The target is a response regulator receiver domain-containing protein from Mucilaginibacter.

Target sequence: MPTTILFIEDNTDIRENTTELLELEGYQVITADNGTDGISMAKLHHPNLIISDVVMRGMDGFEVFELLLLDHNTRDIPFIFTSAMSERSHMEKALSIGYCNYLVKPYDDKDLFLIIEKVLGFPR

Starting nanobody, numbered sequentially along the chain: QVQLQESGGGLVQAGGSLRLSCAAAGRTSSIYAMGWFRQAPGKEREFVGTMSWGGGRTYYADSVKGRFIISRDNAKNTVYLQMNSLKPEDTAVYYCAALVRLGGYAAFPLYWGQGTQVTVSS

All structures here were computed, and every outcome is a predicted shift in binding rather than a measurement.

## Trial 1

S52T+F108N scored below the starting sequence in predicted binding. In CDR3, F108 had rested against the target's M91, Y102 and V104, its backbone hydrogen-bonded to Y102, while S52 in CDR2 only grazed target L95. The variant could not be placed reliably, but a small polar asparagine probably covers that hydrophobic patch poorly.

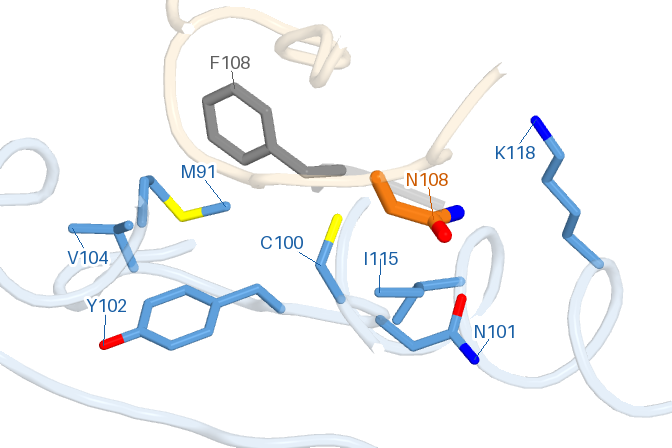
F108N near target M91, Y102 and V104, with the old side chain gray, the new one orange and target residues blue. Dashes in these pictures mark polar contacts in a single prediction; the text counts only contacts that most of the models share.

## Trial 2

With R57H+L102F+A106Y, predicted affinity fell, and no dependable pose emerged. In the parent sequence, R57 formed a salt bridge with target E92, which a mostly neutral histidine would struggle to keep. L102 lay against target L114 and A106 against target V104, Y107 and D111, where larger rings may not fit.

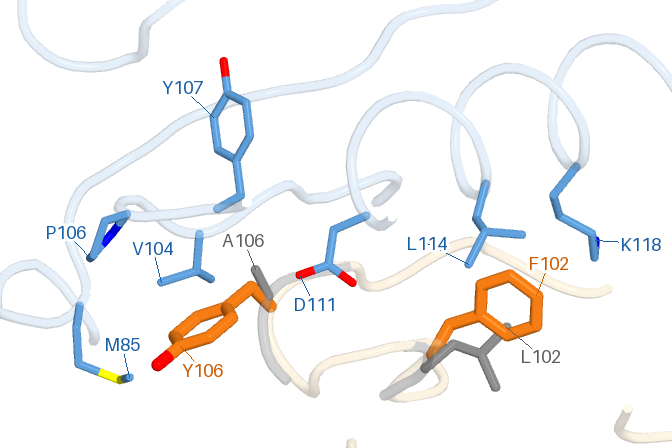
A106Y and L102F near target V104, Y107, D111 and L114.

## Trial 3

Y32V+R57Y+L110V weakened the modelled interaction. Y32 in CDR1 had touched target M91, and L110 had met target C100 while hydrogen-bonding through its backbone to N101. Losing the charge that paired with target E92 may again have mattered, though the pose was too uncertain to tell.

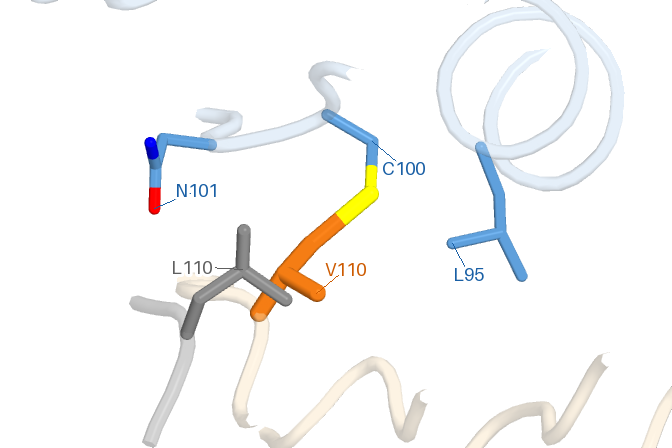
L110V near target C100 and N101.

## Trial 4

Predicted affinity rose with Y32E+G54S+Y105N+P109F, which became the parent sequence. The contacts did not explain the gain. E32 gave up the tyrosine's contact with target M91, S54 made no lasting contact, and N105 skimmed target D111 as before. P109 had leaned on target I115 and K118, whereas F109 only brushed C100, and the binder's L110 lost its hydrogen bond to target N101.

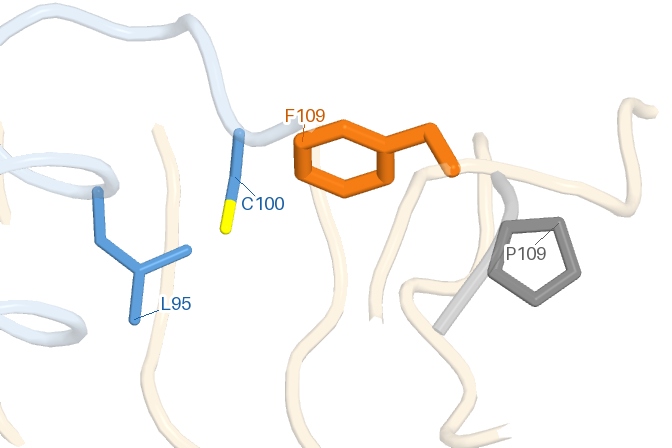
P109F near target L95 and C100, with the old binder laid onto the new pose.

## Trial 5

E32S+L102N+A107V was predicted to destabilize the complex greatly, and its binding mode was unresolved. E32 had no contact to lose, but asparagine removed the hydrophobic side chain that met target L114. Branched valine may also have sat awkwardly where A107 lightly touched target Y102 and I115.

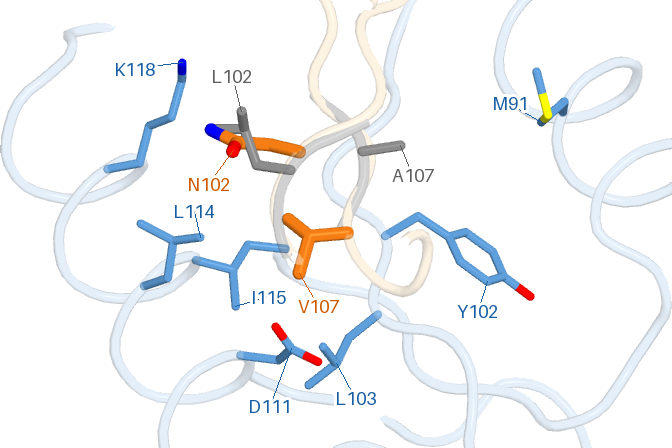
A107V and L102N near target Y102, L114 and I115.

## Trial 6

The modelled interaction got weaker with R57Y+L99F+L110V. F99 extended the leucine's contact with target C100 to M91 and L95, and V110 newly reached C100. However, Y57 lost the arginine's faint contact with target E92, and the binder's T50 came away from target L95. The bigger ring may have displaced a neighbour as it added contacts.

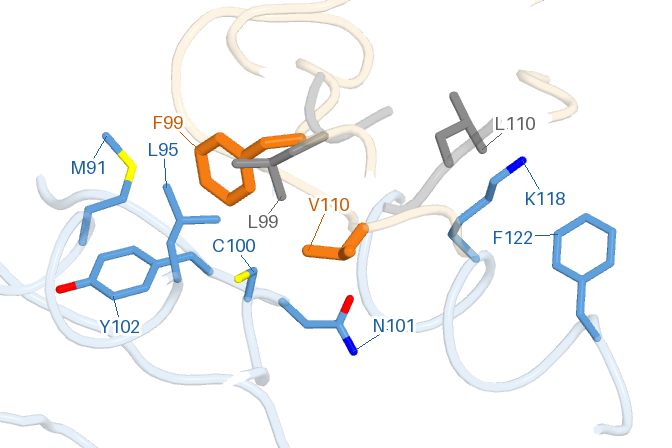
L99F and L110V near target M91, L95 and C100.

## Trial 7

G103R+F108I left predicted affinity about level, and the parent sequence was kept. Where glycine had grazed target L114, R103 pressed against it and formed salt bridges with target D108 and D111. I108 met target N101, K118 and V119, replacing light contacts with C100, N101 and I115. Other contacts appeared nearby, but the binder's L102 left target L114, which may have offset the gains.

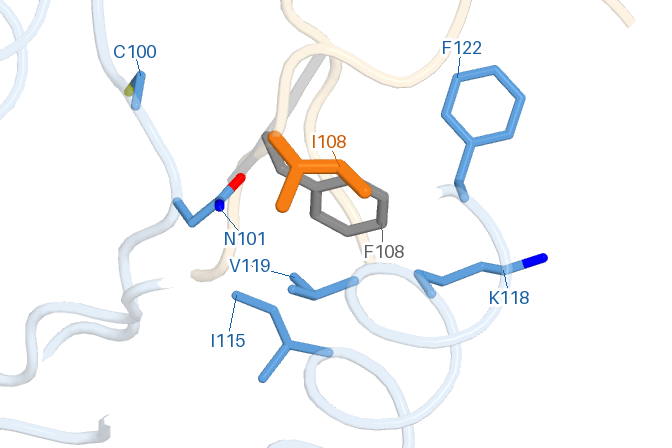
F108I near target N101, K118 and V119.

## Trial 8

Y59L+L110Q scored far below the parent sequence in predicted binding, without a trustworthy pose. Y59 in CDR2 had hydrogen-bonded to target E92 and rested on S96, and leucine has neither its hydroxyl nor its flat ring. Since L110 had no regular contact, the tyrosine was the likelier loss.

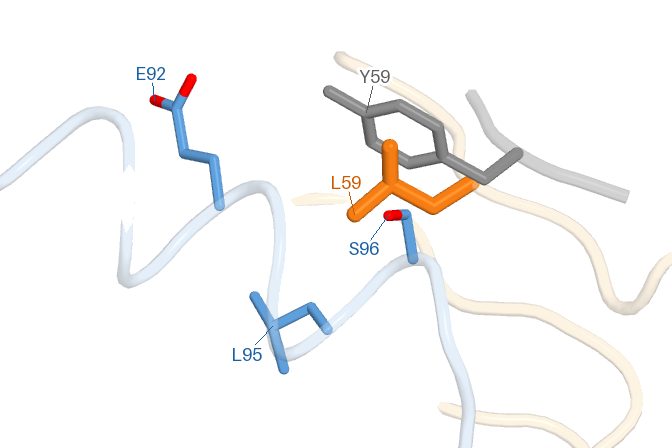
Y59L near target E92, L95 and S96.

## Trial 9

Predicted affinity fell sharply with Y59H+G103K+N105W, and the model could not settle the complex. Histidine may have been too short to copy the bond from Y59 to target E92. G103 and N105 had only skimmed target L114 and D111, respectively, and much larger side chains could have crowded that helix.

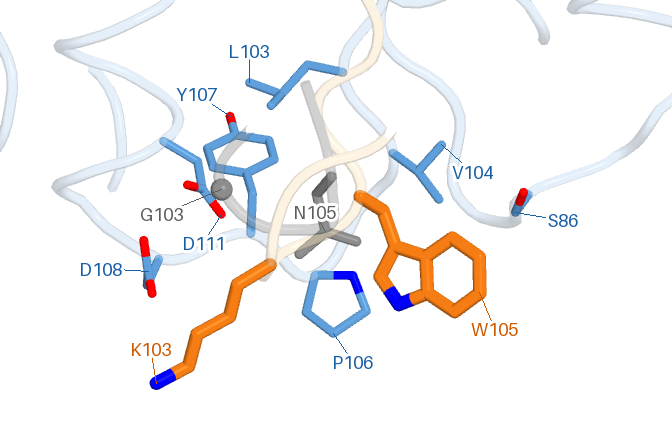
N105W and G103K near target Y107, D108 and D111.

## Trial 10

S52G+G103S+F108V made the modelled interaction much weaker. S52 had no stable contact, G103 lay just within reach of target L114, and F108 lightly touched target C100, N101 and I115. Valine may have been too small there, but with no reliable pose the cause stayed unclear.

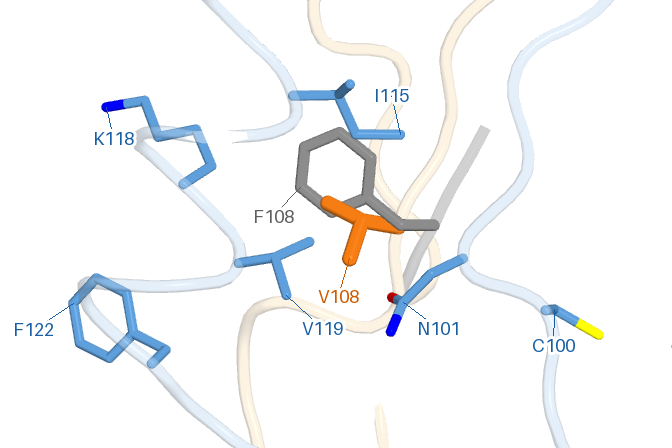
F108V near target C100, N101 and I115.

## Trial 11

For E32N+R57S+G104S+F109E, a large destabilization was predicted, with no convincing placement. E32 and G104 had made no lasting contacts, while R57 and F109 had brushed target E92 and C100, respectively. Removing a positive charge near the former and burying a negative one near the latter could both be costly.

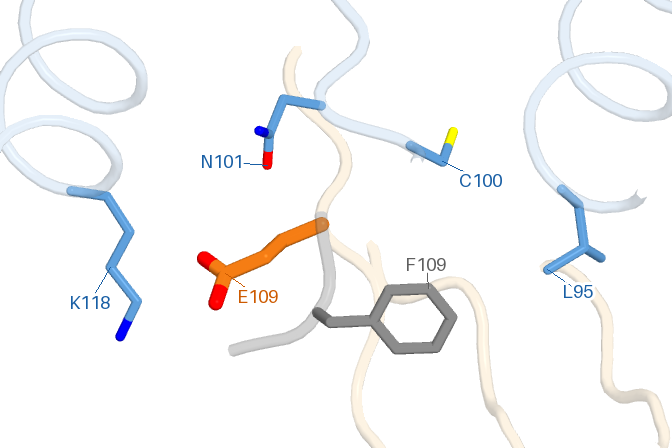
F109E near target L95 and C100.

## Trial 12

S52M+N105S strengthened the modelled interaction and became the parent sequence. M52 reached target E92 and L95, which serine had not. Where N105 had grazed target D111, S105 hydrogen-bonded to it through both side chain and backbone, bonded to the target backbone at V104 and P106, and nestled against Y107. A small hydroxyl side chain seemed to let the loop sit closer. The binder's F108 also gained target V119 and F122, while its L99 replaced T50 against target L95.

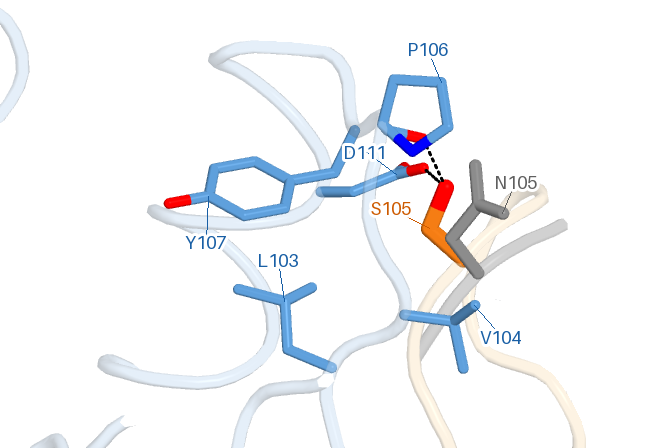
N105S near target V104, P106, Y107 and D111.

## Trial 13

A33P+L102M+F109L+L110I lowered predicted affinity steeply and left the pose uncertain. A33 and F109 had both touched target L95, L102 had met target L114 and K118, and L110 had also met K118. All the replacements were nonpolar, so altered shape, or proline's constraint on the backbone, was a plausible cause.

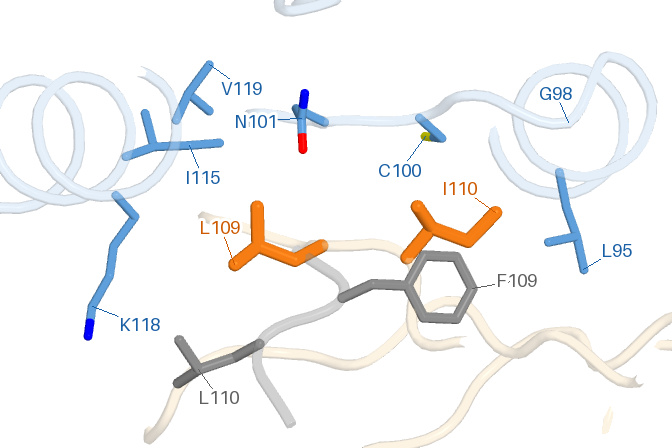
F109L and L110I near target L95 and K118.

## Trial 14

M52S+G55Y+A107L scored above the parent sequence in predicted binding and replaced it. Y55 lay against target R88, which glycine had not reached. L107 kept the alanine's backbone bond to target Y102 and added side-chain contact with M91 and Y102, plausibly filling hydrophobic space. The restored S52 only grazed target L95, so methionine's contacts appeared dispensable here. The binder's T50 and Y59 took up contact with L95 as L99 left it, and its G104 lost a backbone bond to target D111.

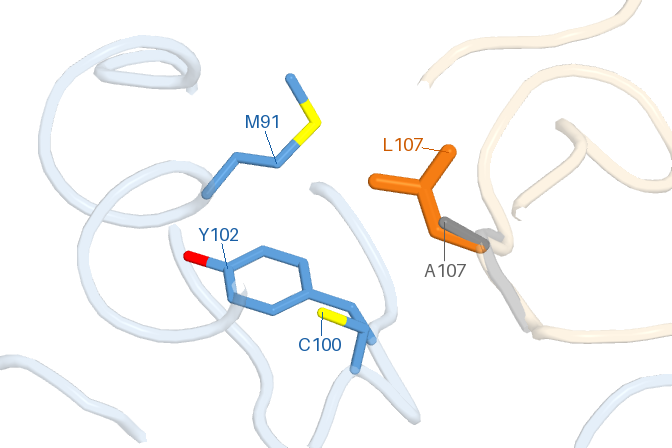
A107L near target M91 and Y102.

## Trial 15

The modelled interaction became far weaker with Y59L+S105L+L107W, and no credible pose was found. Y59 had covered target L95 and S96. Leucine at 105 could not supply serine's side-chain bond to target D111, and tryptophan may have overfilled the space L107 occupied beside target M91 and Y102.

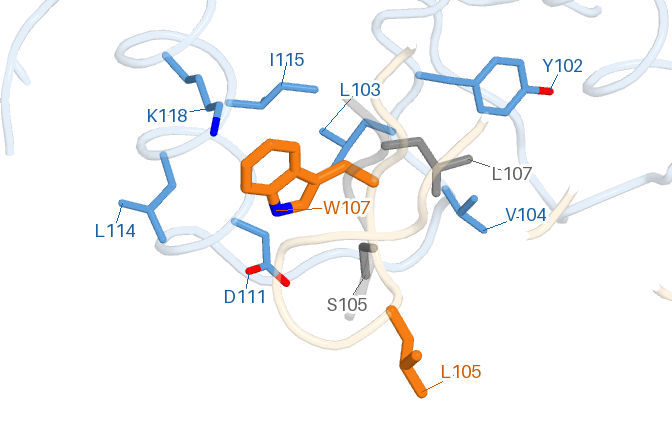
L107W and S105L near target Y102, V104 and D111.

## Trial 16

G103V+L107F was predicted to destabilize the complex strongly. V103 skimmed target D111 and L114, as glycine had. F107 kept the backbone bond to target Y102 and the contact with M91, but its side chain shifted from Y102 to V104. Elsewhere, the binder's Y55 lost target R88 and its F109 lost target C100, suggesting that the added bulk or a stiffer loop disturbed the fit.

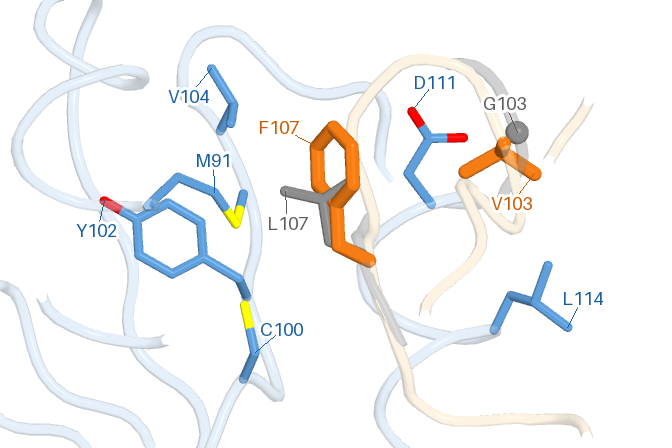
L107F and G103V near target M91, Y102, V104 and D111.

## Trial 17

With Y55F+Y59R+S105N+L107D, predicted affinity dropped a long way and the pose was unreliable. Y55 had lain against target R88, and Y59 against target L95 and S96. Asparagine probably disrupted serine's close bonding around target D111, while aspartate brought a charge to the hydrophobic site at target M91 and Y102.

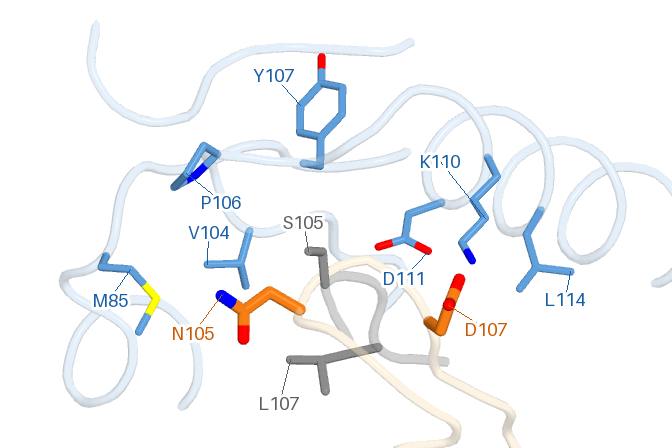
S105N and L107D near target V104, Y107 and D111, with the variant laid onto the earlier design's pose.

## What the predictions favor

The best design came from trial 14 and carried Y32E+G54S+G55Y+Y105S+A107L+P109F. It had a confidently modelled interface and scored far above the start in predicted binding.

Final sequence: QVQLQESGGGLVQAGGSLRLSCAAAGRTSSIEAMGWFRQAPGKEREFVGTMSWSYGRTYYADSVKGRFIISRDNAKNTVYLQMNSLKPEDTAVYYCAALVRLGGSALFFLYWGQGTQVTVSS

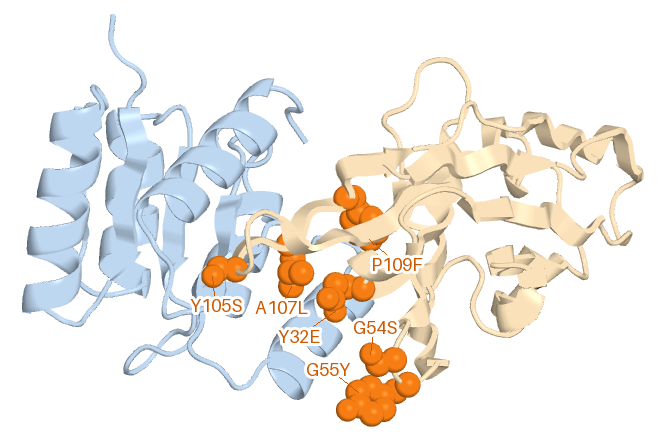
The whole final complex, with the target pale blue, the binder pale orange and side chains that differ from the start as orange spheres.

Because swaps always came in groups, single-position preferences remained inferences. In CDR3, the predictions favored backbone pairing with target Y102 and V104, a small hydrogen-bonding serine at 105 facing target D111, and leucine at 107 against target M91 and Y102. They also favored hydrophobic side chains nearby: L102 on target L114, F108 by target V119 and F122, and L99 and F109 at target C100.

In CDR2, they favored a positive R57 opposite target E92, and tyrosines at 55 and 59 against target R88, L95 and S96. The changes to avoid, judging by the groups that lowered predicted affinity, were replacing R57, Y59 or L102, enlarging 105, and putting an aromatic ring or a negative charge at 107.